# Side-chain swaps in a nanobody against dihydroorotate dehydrogenase

The target is dihydroorotate dehydrogenase from Symbiobacteriaceae, possibly a single domain: MVLVIGGDHLGSIDEHLRRLGYRSVKHVTGRSERRVEIPSGTELVVVLIDYVNHNLARWVKQQAKARGLPIIFSRRSWSSICASLRNCEDCPHRKGCLDSSAAS

The starting nanobody is: EVQLVESGGGLVQAGESLRLSCAASGSTSPPLRMGWYRQPPGKQREGVAAINKNGNTDYAESVKGRFAISKANAKNTVYLQMNSLRPEDTAVYYCKVANSYGFYWGQGTQVTVSS

The predicted pose of the binder on its target:
């Protein structure tokens, strides 16, 4: 499962993540929350930086680090998320993004 | 191709302990994260415990303090020590390995805790 925090909606990002190999996607907008619970079984945390306040972003980063979860910070677009995955050595399925111009 | 061999499941009484193990073989890429999921009867599969390549651990709230995950890097093996077992821990337990190419699952091992 991948947890996506931020934005009012994911658009095509949900489907792209599923196609990459993340079987389930949980989306939390993060507009009014100070804290977001990261579910057990989470394998990746994606924070959409343009839609999340600094306090929530810091809290989520600290929680992910403490639990050994990979976390990426990205703009709300598939190209930005895939670019972040390419640069994330600890992110599962990053190989699906290494040649994003040819693969996805 | 990664193959996962699970062992250690069985029938026990409440309050007893079990130790699960899962050996990964055939990998072309080092594990990033290894862990255990479980599927209770009639429920969705849920995360139980995980350990990343750096040794950081993550546990479901319902098992904290009772279950301990560990690994043997030289053997690509992950262990789950399950203490103080309860009937609600009854489930099929699945080993899961993540690497840069994706996720790999074991066949599952039944754990049954009688009251």

The site is mostly loops, including target residues G21–Y22, S40–E43, G68–L69 and E89–H93, with helical stretches at K65–R67 and R94–G96. Numbering is sequential along each chain and follows no antibody scheme. All structures and binding effects here are model predictions, and experiments might show otherwise.

## G to D at position 102

Binder G102, in CDR3, only grazes target H93. How does aspartate fare here?

Result: The variant scores far below the starting design, with no reliable pose. The loop may need glycine's flexibility or small size.

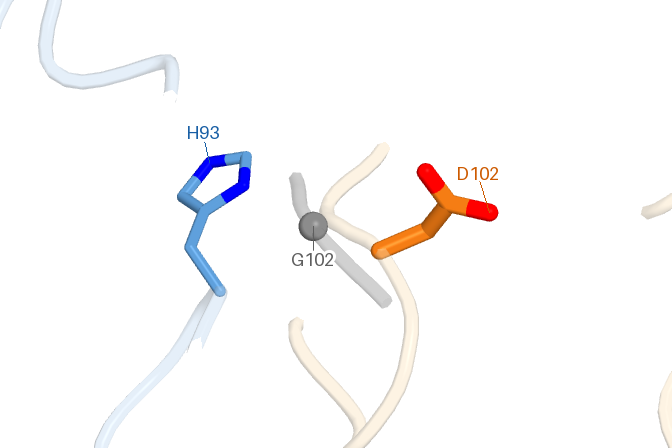
G to D at position 102, overlaid on the earlier pose near target H93, with the old residue gray, the new orange and the target blue. Here and below, any dashes link polar atoms that lie close in one sampled model; the text goes by what most predictions agree on, which may be fewer bonds.

## S to A at position 100

In CDR3, binder S100 packs against target R94 and K95 and makes backbone hydrogen bonds with H93 and K95. What does removing its hydroxyl do?

Result: The variant comes out ahead in the prediction and becomes the current lead. A100 trades packing on R94 for a backbone hydrogen bond to it, and binder R33 gains a bond to target R67's backbone. A methyl group may let the backbones pair more closely.

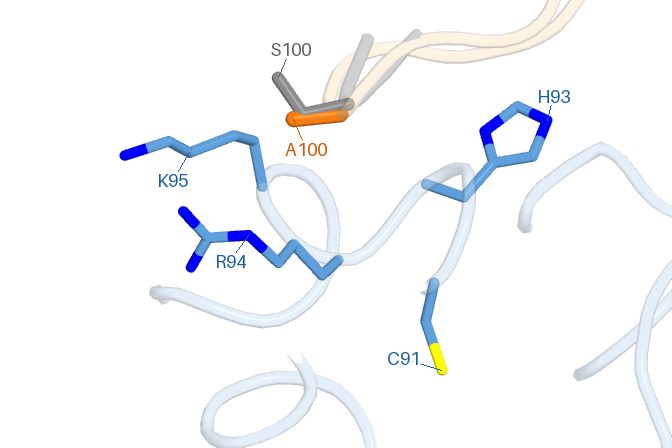
S to A at position 100, beside target H93, R94 and K95.

## A to I at position 98

Binder A98, in CDR3, rests on target P92. What happens with a larger hydrophobic side chain?

Result: It falls far behind the current lead, and the model cannot place it confidently. Branched isoleucine probably crowds the proline.

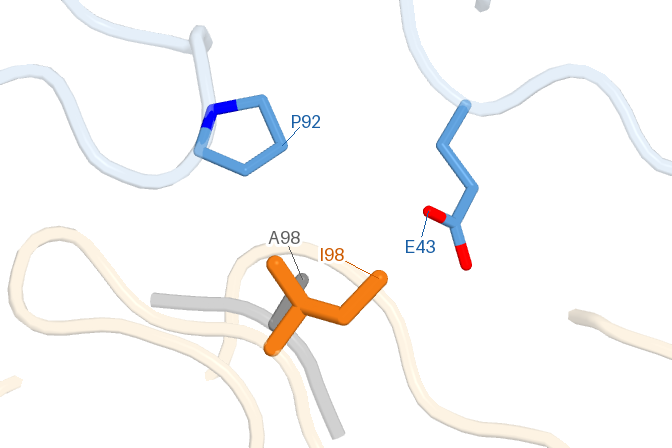
A to I at position 98, near target E43 and P92.

## L to W at position 32, G to R at position 102

Binder L32, in CDR1, packs against target D90, while G102 brushes H93. What does enlarging both do?

Result: The pair scores far below the current lead, without a dependable pose. Added bulk at either position could be responsible.

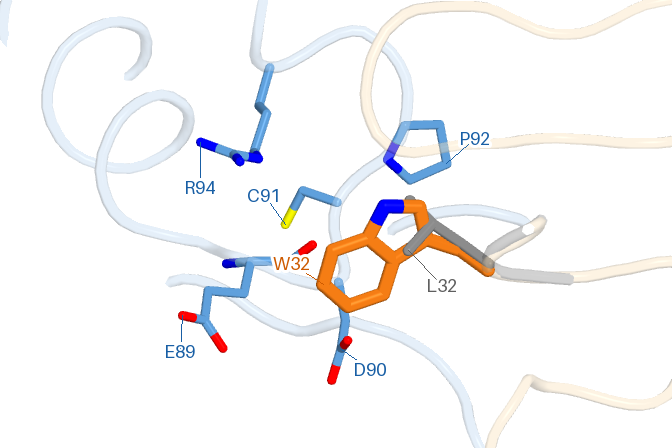
L to W at position 32, overlaid on the earlier pose near target D90 and P92.

## G to F at position 102, F to R at position 103

Next to binder G102 and its light touch on target H93, F103 packs against target Y22, E43, P92 and H93. How do these swaps fare together?

Result: The variant lands far behind, its placement uncertain. Losing a well-packed ring at 103 may hurt, but so may losing the glycine.

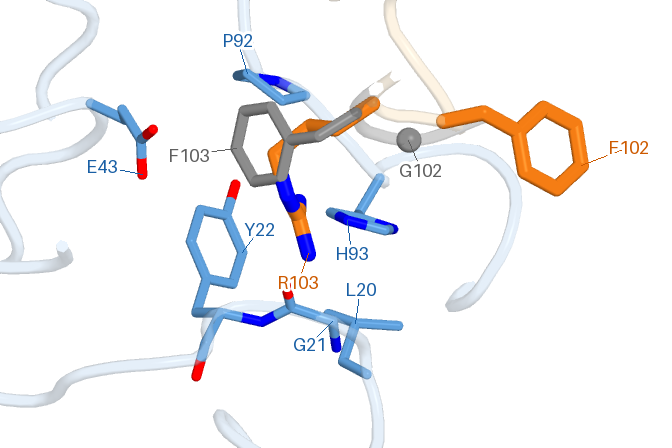
G to F at position 102 and F to R at position 103, overlaid on the earlier pose near target Y22, E43, P92 and H93.

## L to R at position 32, A to Q at position 100

Binder L32 lies against target D90, and A100 pairs with the backbone of target H93–K95. What comes of two long polar side chains?

Result: No convincing pose emerges, and the variant scores far below the current lead. Arginine could in principle pair with D90, but either swap may disrupt a close fit.

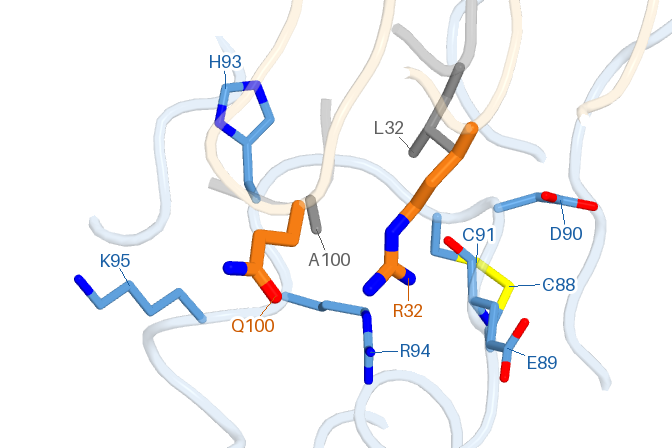
L to R at position 32 and A to Q at position 100, near target D90 and H93–K95.

## F to Y at position 103

Binder F103 sits among target Y22, E43, P92 and H93. What difference does one hydroxyl make?

Result: The variant comes out far behind in the prediction, with no settled pose. The hydroxyl may lack room or a hydrogen-bond partner.

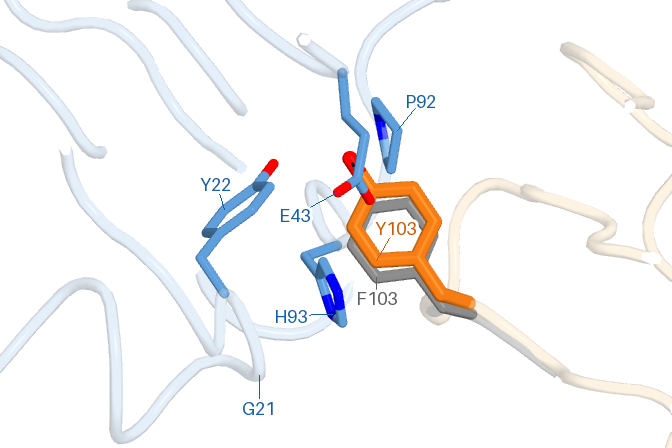
F to Y at position 103, among target Y22, E43, P92 and H93.

## G to R at position 102

Binder G102 makes only marginal contact with target H93. How does arginine do alone?

Result: It scores far below the current lead and cannot be positioned reliably. Since opposite charges both fare badly, losing glycine probably matters more than the charge introduced.

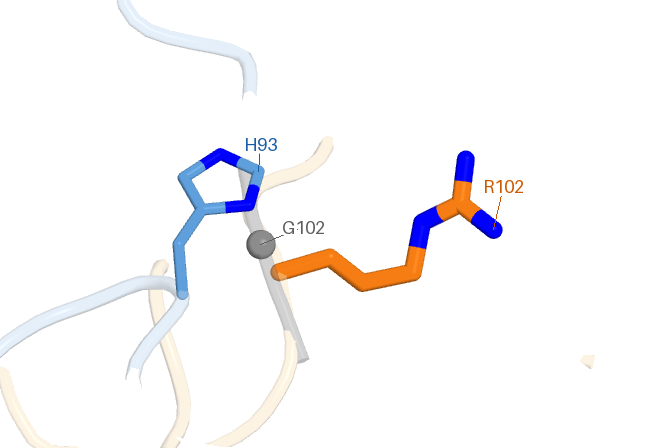
G to R at position 102, overlaid on the earlier pose near target H93.

## S to E at position 29, Y to R at position 101

Binder S29, in CDR1, has no lasting target contact, while Y101, in CDR3, packs against target K95. What happens when both become charged?

Result: This variant scores above the current lead and replaces it, carrying both swaps forward. E29 packs against K95 and forms a salt bridge with it. R101 still packs on K95, despite their like charges, and its backbone hydrogen-bonds to target H93. The salt bridge plausibly helps, though neither swap is tested alone.

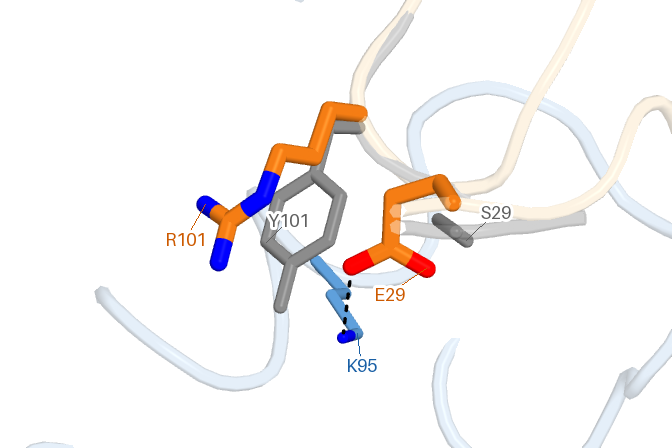
S to E at position 29 and Y to R at position 101, around target K95.

## L to I at position 32

Binder L32 packs against target D90. Does the position of its branch matter?

Result: Isoleucine comes out far behind in the prediction. It still touches D90, but neighbouring binder R33 loses its packing on target L69. Branching nearer the backbone may shift CDR1, although the contacts hardly explain so large a drop.

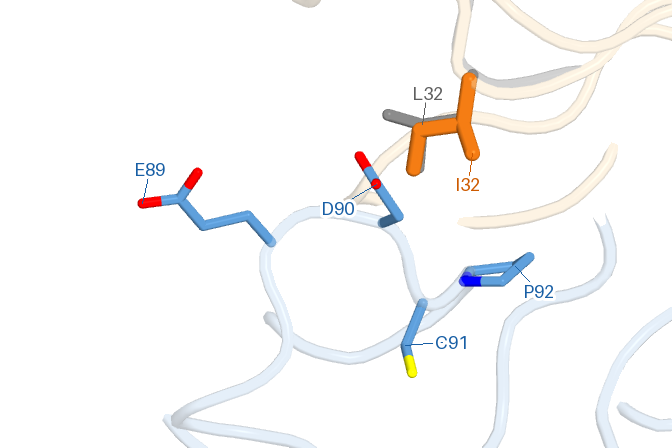
L to I at position 32, near target D90 and P92.

## G to R at position 102, alongside E29 and R101

Binder G102 still just skims target H93. How does arginine fare in this background?

Result: The variant scores below the current lead, a milder drop than before. R102 hardly contacts H93, binder F103 gains packing on target G21, and binder R33 loses it on target L69. The arginine seems to shift the fit while contributing little itself.

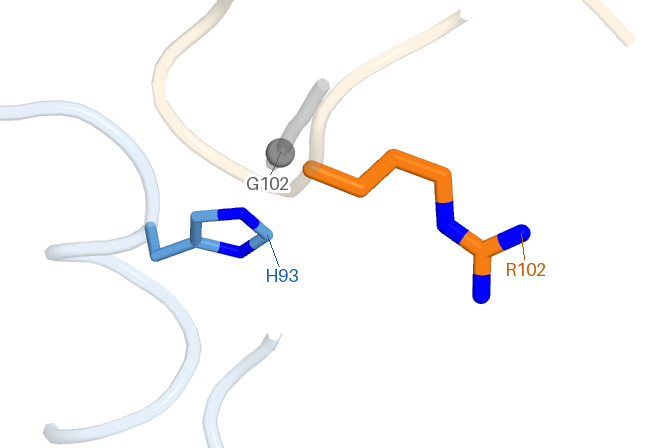
G to R at position 102, beside target H93.

## R to T at position 33, A to L at position 100

Binder R33, in CDR1, hydrogen-bonds to target T42's backbone and packs on L69. Binder A100 lies along target H93–K95. What follows from shortening one and enlarging the other?

Result: The variant drops far behind, with no trustworthy pose. Threonine may lack the reach, leucine may crowd the paired backbones, or both.

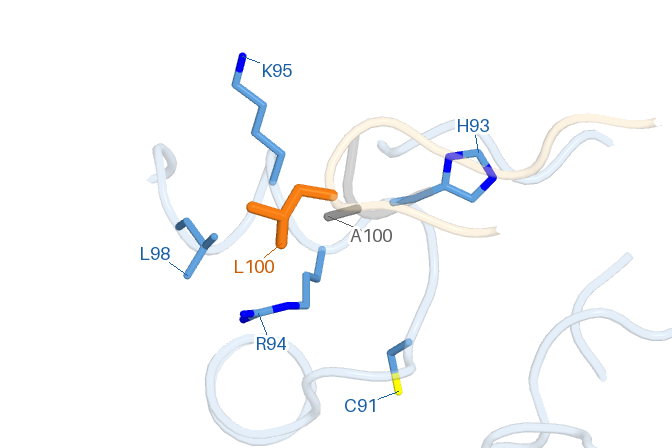
A to L at position 100, near target H93, R94 and K95.

## D to H at position 58, G to A at position 102

Binder D58, in CDR2, forms a salt bridge with target R67, and G102 grazes H93. How do histidine and alanine compare?

Result: Together they score far below the current lead and leave the pose unresolved. Histidine cannot supply the negative charge for that bridge, but losing glycine could also explain the outcome.

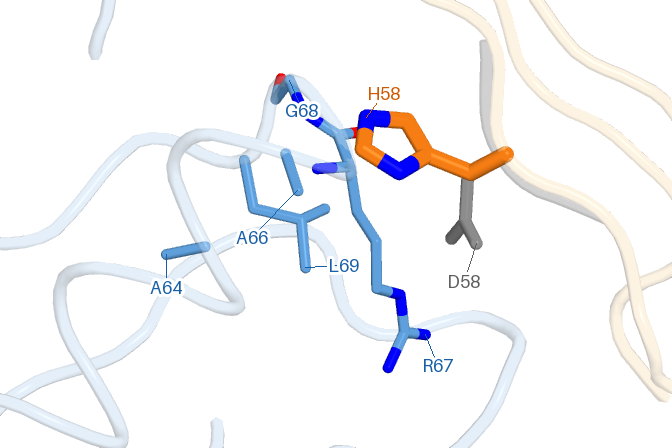
D to H at position 58, overlaid on the earlier pose near target R67 and G68.

## K to M at position 96

Binder K96, at the base of CDR3, packs against target E43 and forms a salt bridge with it. What does a neutral side chain of similar shape do?

Result: Methionine comes out far behind in the prediction, lacking a credible pose. This suggests that the positive charge matters opposite E43.

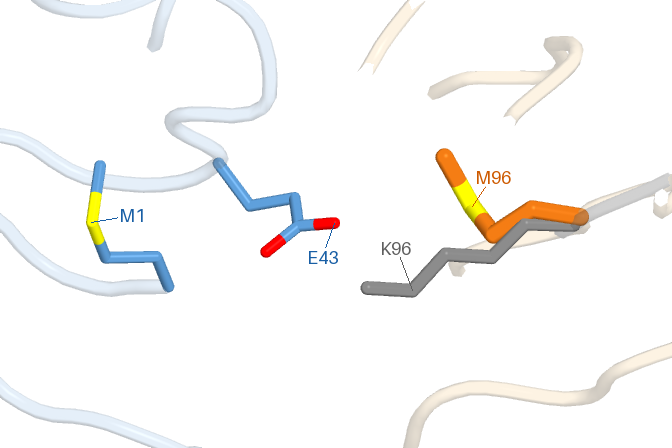
K to M at position 96, overlaid on the earlier pose near target E43.

## N to I at position 56

Binder N56, in CDR2, rests against target G68. How does a hydrophobic replacement fare?

Result: The variant comes out ahead in the prediction and becomes the current lead. I56 packs on both G68 and R67, probably because its branched side chain suits the exposed glycine and the nonpolar part of the arginine.

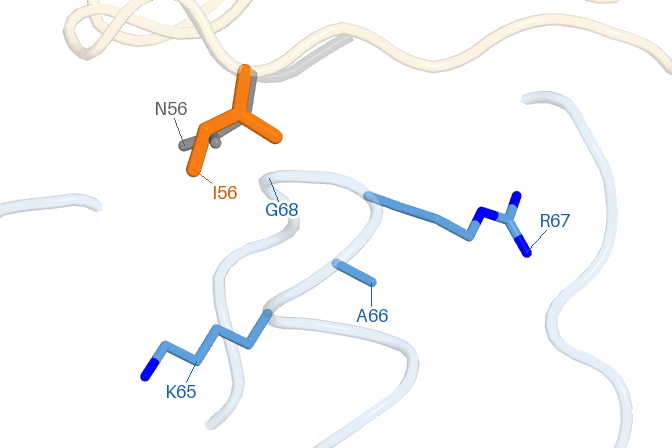
N to I at position 56, beside target R67 and G68.

## L to Y at position 32, R to S at position 33

Binder L32 touches target D90. Binder R33 now hydrogen-bonds to the backbones of target T42, R67 and G68, forms a salt bridge with E43 and packs on L69. What happens when both change?

Result: The variant scores far below the current lead, with no clear placement. Serine probably cannot span arginine's network, though tyrosine's bulk may also contribute.

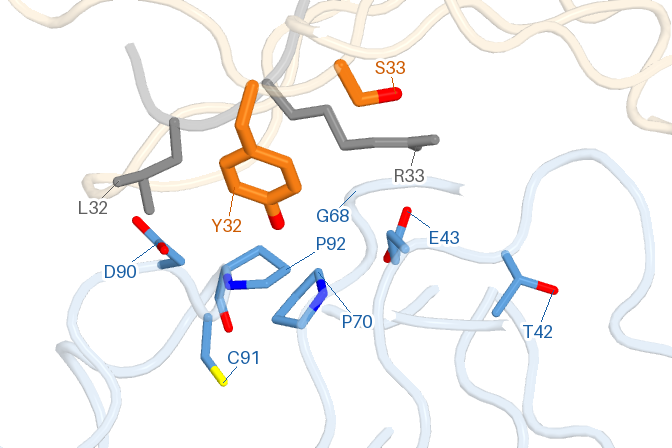
L to Y at position 32 and R to S at position 33, near target T42, E43, G68 and D90.

## The final design and what this target wants

The best design combines S to E at position 29, N to I at position 56, S to A at position 100 and Y to R at position 101. It scores far above the start, and its predicted interface is moderately confident.

Its sequence is: EVQLVESGGGLVQAGESLRLSCAASGSTEPPLRMGWYRQPPGKQREGVAAINKNGITDYAESVKGRFAISKANAKNTVYLQMNSLRPEDTAVYYCKVANARGFYWGQGTQVTVSS

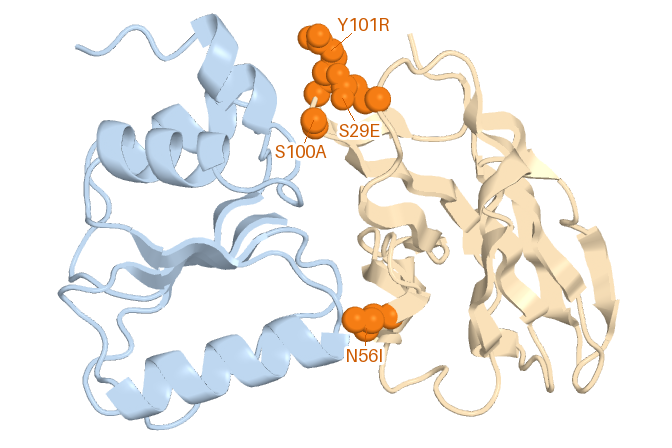
The final complex, with the target pale blue, the binder pale orange and the changed side chains as orange spheres.

The predictions favor a compact CDR3 along target P92–K95, with alanine at binder positions 98 and 100, glycine at 102 and phenylalanine at 103. They also favor leucine at 32 against target D90, isoleucine at 56 against target R67 and G68, and lysine at 96 opposite target E43.

Binder R33 ties together two target loops, D58 pairs with target R67, and E29 and R101 meet target K95, though these four change only in combination with other swaps. Binder Y37, N52 and K53 contribute polar contacts but go untested.

The predictions argue against replacing binder G102, adding bulk at 98, adding a hydroxyl at 103, moving the branch at 32 or removing the charge at 96.